Minibinder design against an Ignavibacteriota pyrophosphokinase

The target is 2-amino-4-hydroxy-6-hydroxymethyldihydropteridine pyrophosphokinase, a folate biosynthesis enzyme, from an unclassified Ignavibacteriota bacterium. The site spans its N-terminal segment, nearby strands and a loop toward the C-terminus. The binder has 94 residues and three helices. All structures and binding outcomes here come from computation, not experiment.

Target sequence: MILKLSKYTYCKYKLTESYIKNTFVLLSLGANIGDKKSTIDKAVETLVESGVISQAVVSSYYGTEPYGVKDQNWFVNICVKGMTQHSPADLLAKCKAIEKLYGRQERERWHERELDIDIIFYGKEVVETDSLTIPHKEYRKRNFVLVPASEIAGSYIPPNNDLSLEQLVKQCDDCCKIDKMN

Starting binder: SEEELNKEVRKSFSELYKASVFRLFSVFANTEDLDELKERLDKVYEQSVEMAENLVAYYDGSKLAKELAKKFEKKMKELKEELIEEHKEELEEQ

A model of the two together, with the target as the first chain:
Amino acid sequence: MILKLSKYTYCKYKLTESYIKNTFVLLSLGANIGDKKSTIDKAVETLVESGVISQAVVSSYYGTEPYGVKDQNWFVNICVKGMTQHSPADLLAKCKAIEKLYGRQERERWHERELDIDIIFYGKEVVETDSLTIPHKEYRKRNFVLVPASEIAGSYIPPNNDLSLEQLVKQCDDCCKIDKMN
Amino acid sequence: SEEELNKEVRKSFSELYKASVFRLFSVFANTEDLDELKERLDKVYEQSVEMAENLVAYYDGSKLAKELAKKFEKKMKELKEELIEEHKEELEEQ
Repeated sequence: MILKLSKYTYCKYKLTESYIKNTFVLLSLGANIGDKKSTIDKAVETLVESGVISQAVVSSYYGTEPYGVKDQNWFVNICVKGMTQHSPADLLAKCKAIEKLYGRQERERWHERELDIDIIFYGKEVVETDSLTIPHKEYRKRNFVLVPASEIAGSYIPPNNDLSLEQLVKQCDDCCKIDKMN
Repeated sequence: SEEELNKEVRKSFSELYKASVFRLFSVFANTEDLDELKERLDKVYEQSVEMAENLVAYYDGSKLAKELAKKFEKKMKELKEELIEEHKEELEEQ
């Protein structure tokens, strides 16, 4: 009885619905040369305006001490959460294109960029290819990822993990300095 | 505001629910074989749960999002099982 009326409901919903898959994503952006905040802001604006991510929420800006060499320029780091309709591979390609657009590396090949964009999480997926690792392999070891990520997604529990980001940040042994820049 | 956030959360889950119900009924209406129906409905259900989990992650810290996701998953599972039972009854009538 009720399910025979459900075919009428099917026709009704057919007229009112379109379905497009969106996947939660968390990105980490960093810059250590030039106008760091401006570079990051332009990258976020491009990510949103080009439709690479939607419903973007941006963390505070953090000044972060460079890992390894203490006398290098400090980074400005943020995290951005949002939704994407792109596959992990397509998202990576989009992020790399934006890095090139706002990066100055005419003479640098592999060790210095004005902008880094890393994919930290893609839903609950684990991706391991030659060019892409998700979750990002260093996310648990770096407070410049965990601190801004926990600000905007603290309750998120990464795949293959029992702890939320806010719990992971408390366990992080990274002694590099990190200052919220407001 | 929390009120504005809750309004957005409810809208997001309402849209997910409508789309997910549409997909379940589309599979039901276009699948004659019972074993195939079960497999296809399971796939739609699993994808719908994944979408609800993405909304919960996006609305980090929202108690309402977690509650709506649980209700959504329960409703979708019940509907899937009901469609399977309805299909069995239709086959017995033939």

Round 1 makes Lys18Glu, Asn54Gln and Glu90Ile in the binder. Lys18 has no stable contact, Glu90 grazes target Lys7, and Asn54 rests on target Thr23 and Phe24, hydrogen bonding to the latter's backbone. For this variant, predicted binding deteriorates. Its placement is uncertain, so no substitution can be singled out.

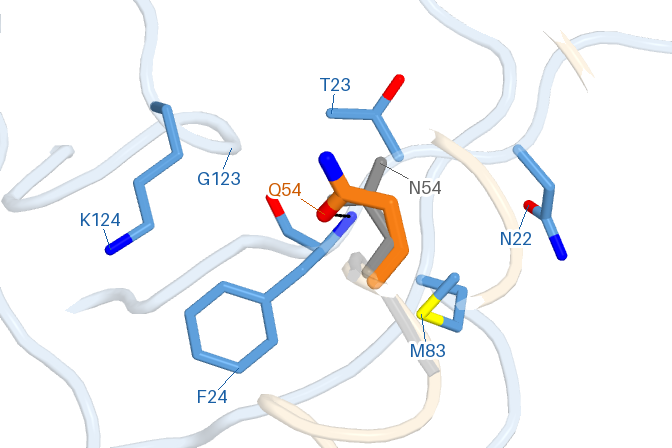
Asn54Gln near target Thr23 and Phe24, with the old side chain gray, the new one orange and target residues blue. These views use one predicted model apiece and draw its polar contacts as dashes; the text goes by what most predictions agree on, which may be fewer bonds.

Round 2 tries Tyr58Arg in helix 2. The tyrosine lies against target Gln55, Gly82 and Met83, with hydrogen bonds to the Gln55 backbone and, through its own backbone, to Lys81. The variant is predicted to bind far worse than the starting design and has no reliable placement. A flexible, charged chain probably replaces the ring poorly.

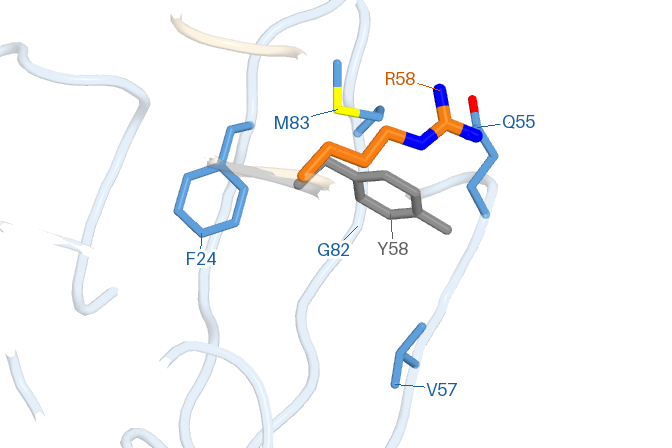
Tyr58Arg overlaid on the earlier pose, near target Gln55, Gly82 and Met83.

Round 3 combines Lys18Glu, Arg23Gln and Tyr58Leu, changing the uninvolved lysine, an arginine resting on target Tyr19, and the ring beside target Met83. Following these substitutions, the target is expected to be bound less well. The binding geometry is unresolved, leaving the cause open.

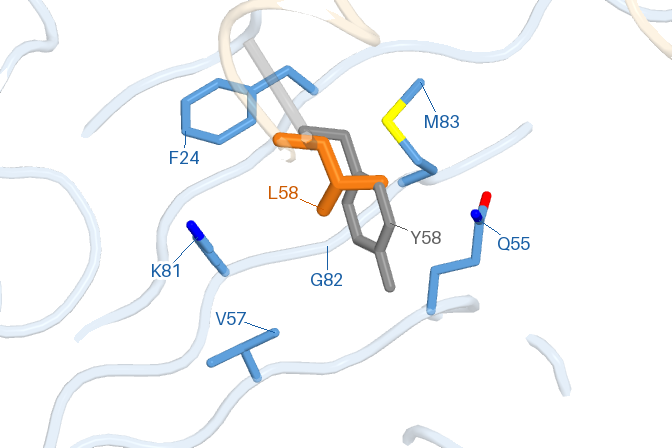
Tyr58Leu near target Gln55, Gly82 and Met83.

Round 4 makes Asp60Asn and Glu82Phe. Asp60, in a binder loop, hydrogen bonds to the backbone of target Gly154 and Ser155 and to the serine side chain, while Glu82 brushes target Leu3. The pair is predicted to lower affinity, and no dependable complex emerges. Backbone NH groups often favor a carboxylate over an amide, though Glu82Phe could also be responsible.

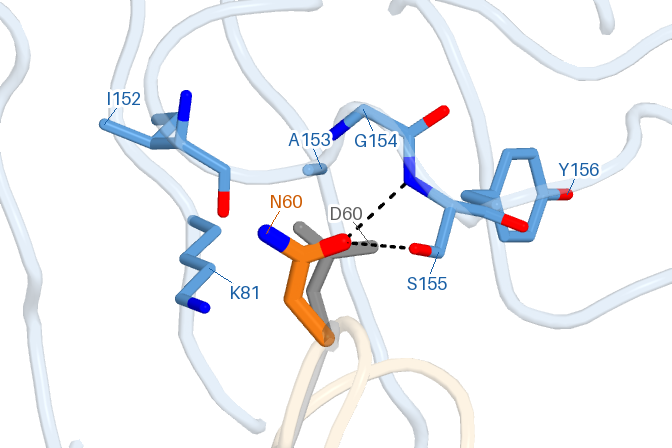
Asp60Asn beside target Ala153, Gly154 and Ser155.

Round 5 tries Ser26Ala in helix 1, where the serine only skims target Tyr10. Predicted affinity rises, making this the best design so far. Ala26 sits against target Leu15. A methyl group probably suits that nonpolar neighbor better than a hydroxyl, and alanine also favors helices.

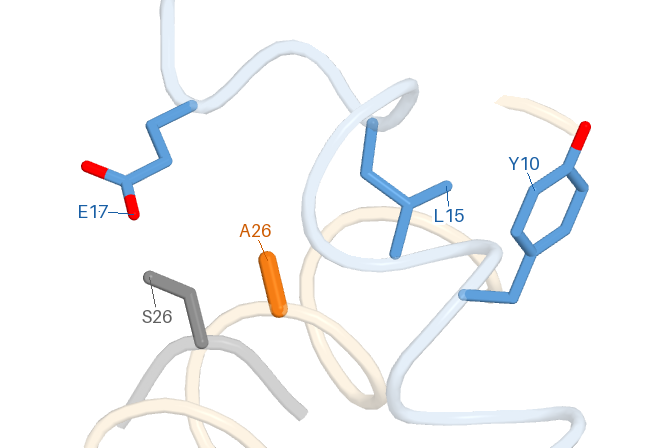
Ser26Ala near target Tyr10, Leu15 and Glu17.

Round 6 adds Arg23Gln and Glu90Asn to the Ala26 design. Arg23 lies on target Tyr19, and Glu90 now grazes target Leu5. In the modelled complex, the change reduces affinity. Gln23 still meets Tyr19, and binder Ser20 gains a hydrogen bond to it, but Asn90 makes no lasting contact and binder Asp60 loses its bond to the target Ser155 side chain. These shifts do not clearly explain the result.

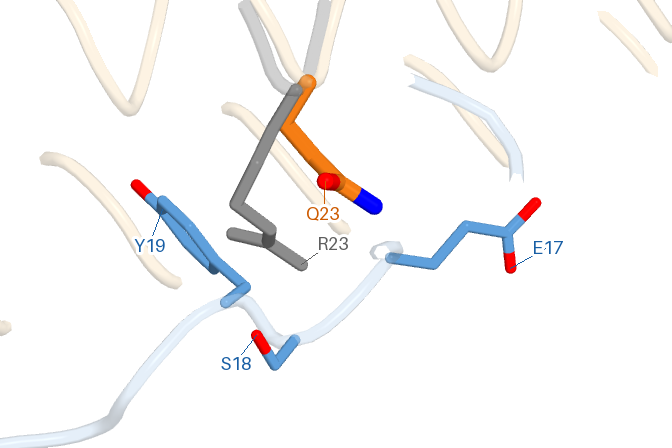
Arg23Gln near target Glu17, Ser18 and Tyr19.

Round 7 makes Tyr58Phe and Asp60Phe. Tyr58 now also touches target Phe24, and the backbone bonds from Asp60 extend to target Tyr156. For this variant, predicted binding deteriorates sharply, with no trustworthy pose. Phenylalanine cannot reproduce the aspartate's hydrogen bonds, a plausible but unisolated cause.

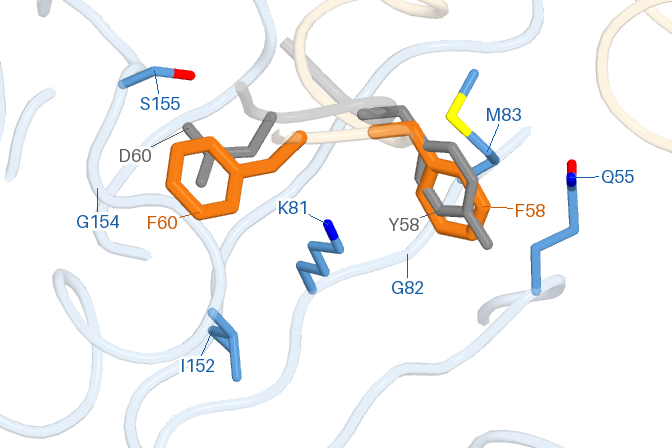
Tyr58Phe and Asp60Phe near target Gln55, Met83, Gly154 and Ser155.

Round 8 combines Met51Ile, Tyr58Gln and Gly61His. Met51 rests on target Tyr19, Tyr58 lies between target Phe24 and Met83, and Gly61 brushes target Ser155. This binder is predicted to fall far below the best design so far and cannot be placed reliably. Losing the ring or the glycine's flexibility may contribute.

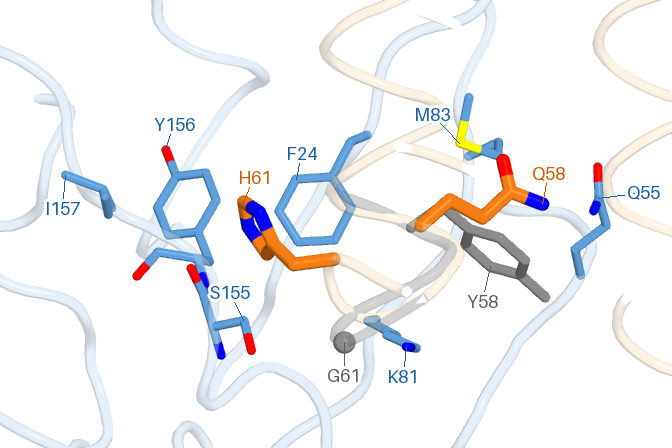
Tyr58Gln and Gly61His overlaid on the earlier pose, near target Phe24, Met83 and Ser155.

Round 9 tries Ala29Asp, at a helix 1 position without a stable target contact. Following the substitution, weaker binding is expected. Asp29 hydrogen bonds to target Tyr10, while binder Lys18 reaches target Tyr13 and binder Phe25 reaches target Leu3 and Ser6. The added contacts do not explain the loss, although aspartate's poor helix propensity might.

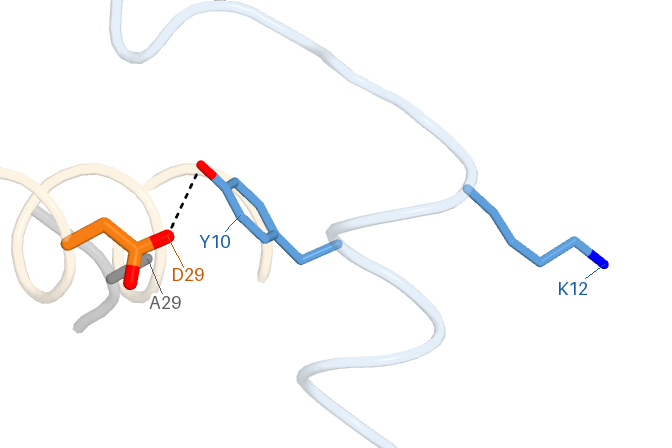
Ala29Asp near target Tyr10 and Lys12.

Round 10 makes Phe28Ile, Tyr58Asn and Asp60Ser. Phe28 skims target Leu5, Tyr58 covers the patch around target Gly82, and Asp60 holds the target's Gly154 loop. The variant is classed as strongly lowering predicted affinity, and its position is uncertain. Shortening both Tyr58 and Asp60 probably sacrifices packing and hydrogen bonds together.

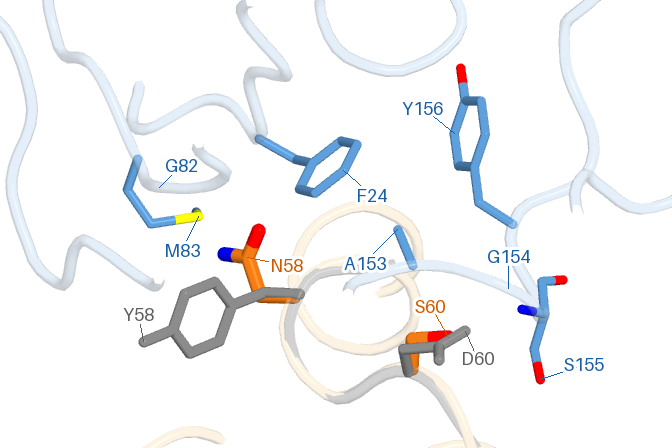
Tyr58Asn and Asp60Ser overlaid on the earlier pose, near target Phe24, Met83 and Ser155.

Round 11 combines Phe22Arg, Ala57Leu and Tyr58Phe. Phe22 rests on target Leu15, Ala57 touches target Phe24 and Tyr156, and Tyr58 bonds to the target Gln55 backbone. Predicted affinity rises greatly, and all three substitutions are carried forward.

Leu57 additionally reaches target Gly123 and Lys124. Phe58 gives up the Gln55 bond but adds target Val57, while binder Tyr59 now bonds to Gln55. Arg22 only grazes the target, and Asp60 loses its Ser155 side-chain bond. Fuller nonpolar packing is the likely benefit, though individual contributions are unknown.

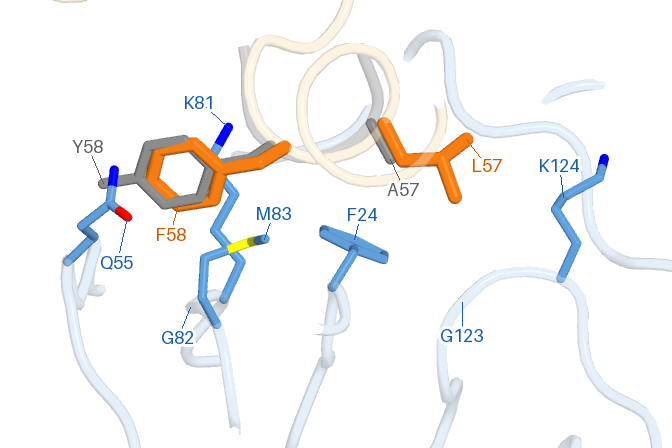
Tyr58Phe and Ala57Leu near target Phe24, Met83, Gly123 and Lys124.

Round 12 tries Phe58Gln, replacing the ring that contacts target Phe24, Gln55, Val57 and Lys81 through Met83. In the modelled complex, this reduces affinity. Gln58 restores a hydrogen bond to the Gln55 backbone but loses Phe24 and Val57, suggesting that ring packing is worth more here than that bond.

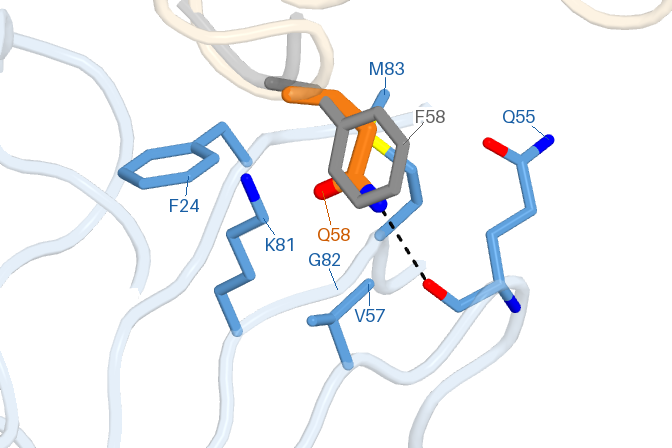
Phe58Gln near target Phe24, Gln55, Val57 and Met83.

Round 13 makes Glu50Met and Asp60Thr. Glu50 forms a salt bridge with target Lys21 but lies near the like-charged target Glu125, and Asp60 bonds to the backbone of target Gly154, Ser155 and Tyr156. For this variant, predicted binding deteriorates greatly. Met50 merely brushes target Tyr19, and Thr60 keeps only the Tyr156 bond. The lost polar interactions apparently outweigh any relief of repulsion.

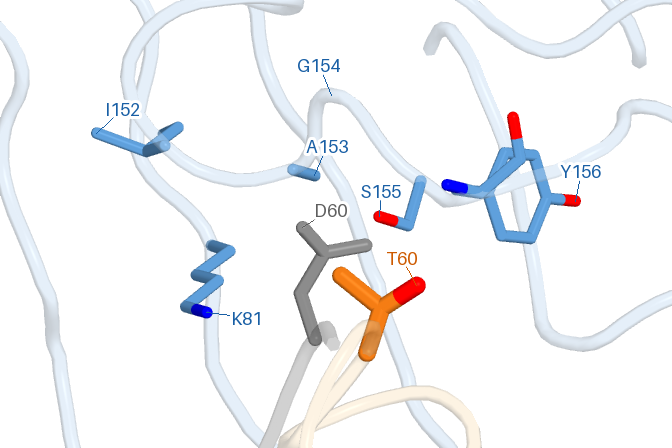
Asp60Thr beside target Gly154, Ser155 and Tyr156.

Round 14 pairs Met51Gln with Asn54Gln. Met51 lies on target Tyr19, and Asn54 on target Thr23 and Phe24. This binder is predicted to outperform the best design so far and replaces it. Gln51 hydrogen bonds to target Tyr19 and the Asn22 backbone and touches Lys21. Gln54 keeps the bond to the Phe24 backbone, and binder Arg23 gains one to the target Glu17 backbone. The amide at 51 probably satisfies polar groups that methionine could not, though it is not tested alone.

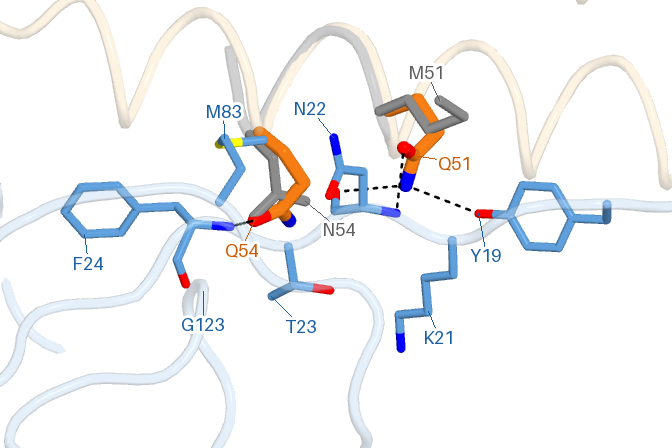
Asn54Gln and Met51Gln near target Tyr19, Asn22, Thr23 and Phe24.

Round 15 combines Ala26Val, Ala29Leu and Arg40His. Ala26 sits against target Leu15, Thr16 and Glu17, Ala29 grazes Leu15, and Arg40 forms a salt bridge with Glu17. Following these substitutions, weaker binding is expected. Val26 and Leu29 meet target Tyr10 instead, His40 loses contact, and binder Arg23 loses its bonds to the target backbone. Binder Arg22 takes over the Glu17 bridge, but the added bulk may displace that loop.

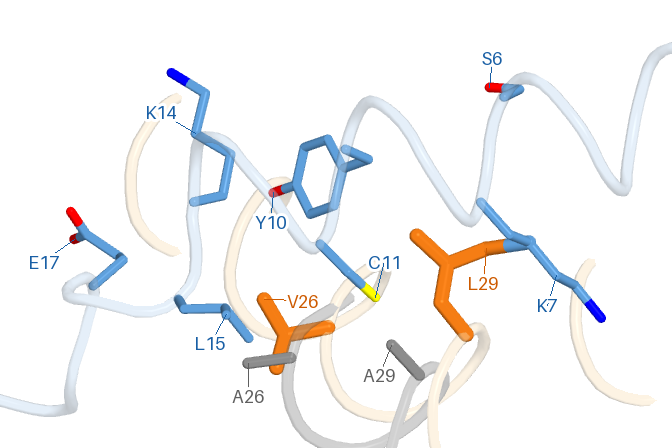
Ala26Val and Ala29Leu near target Tyr10, Leu15 and Glu17.

Round 16 makes Arg22Lys, Leu57Phe and Glu82Tyr. Arg22 skims target Lys14 through Thr16, Leu57 contacts target Phe24, Gly123, Lys124 and Tyr156, and Glu82 touches target Met1. The variant is predicted to lower affinity. Lys22 remains peripheral, Phe57 meets the same partners as leucine, and Tyr82 engages target Ile2, Leu3 and Leu5. Helix 1 loses contacts with target Leu15, Thr16 and Glu17, which may account for the decline.

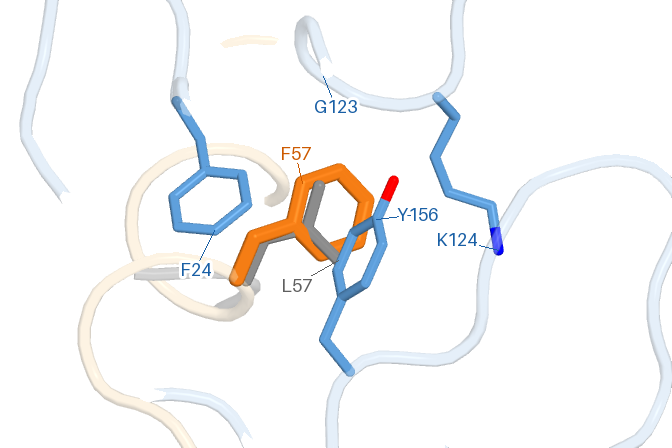
Leu57Phe near target Phe24, Gly123, Lys124 and Tyr156.

The best design overall comes from round 14 and carries Phe22Arg, Ser26Ala, Met51Gln, Asn54Gln, Ala57Leu and Tyr58Phe. It is predicted to bind far better than the starting design, with a confidently modelled interface.

Final binder: SEEELNKEVRKSFSELYKASVRRLFAVFANTEDLDELKERLDKVYEQSVEQAEQLVLFYDGSKLAKELAKKFEKKMKELKEELIEEHKEELEEQ

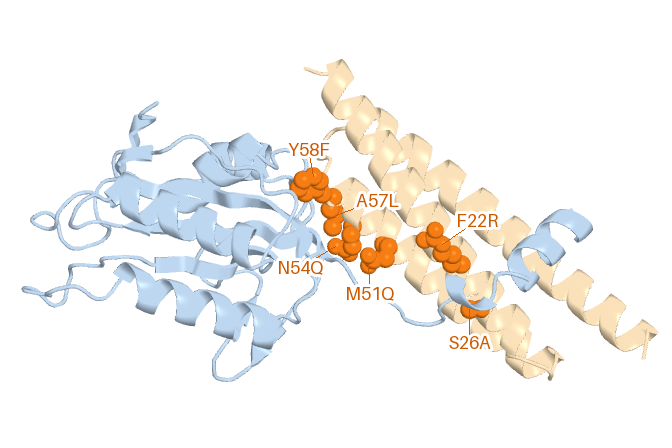
The final complex, with the target pale blue, the binder pale orange and changed side chains as orange spheres.

For this target, the predictions favor a nonpolar patch on the binder flanked by hydrogen bonds and salt bridges. Leucine at binder position 57 and an aromatic ring at 58 cover the surface around target Phe24. Beside them, Asp60 holds the target backbone from Gly154 to Tyr156, and every variant replacing it scores worse, although always alongside other substitutions. Glutamines at 51 and 54 suit the polar groups from target Tyr19 to Phe24, with binder Glu50 pairing with target Lys21. A small, nonpolar residue at 26 fits against target Leu15, while binder Arg23, Asn30 and Arg40 engage target Glu17.

The predictions argue against polar or charged replacements for the ring at 58, aspartate at 29 and, less certainly, added bulk at 26 and 29 together. Extra contacts with the target's extreme N-terminus do not appear to compensate for loosening the Leu15 to Tyr19 loop.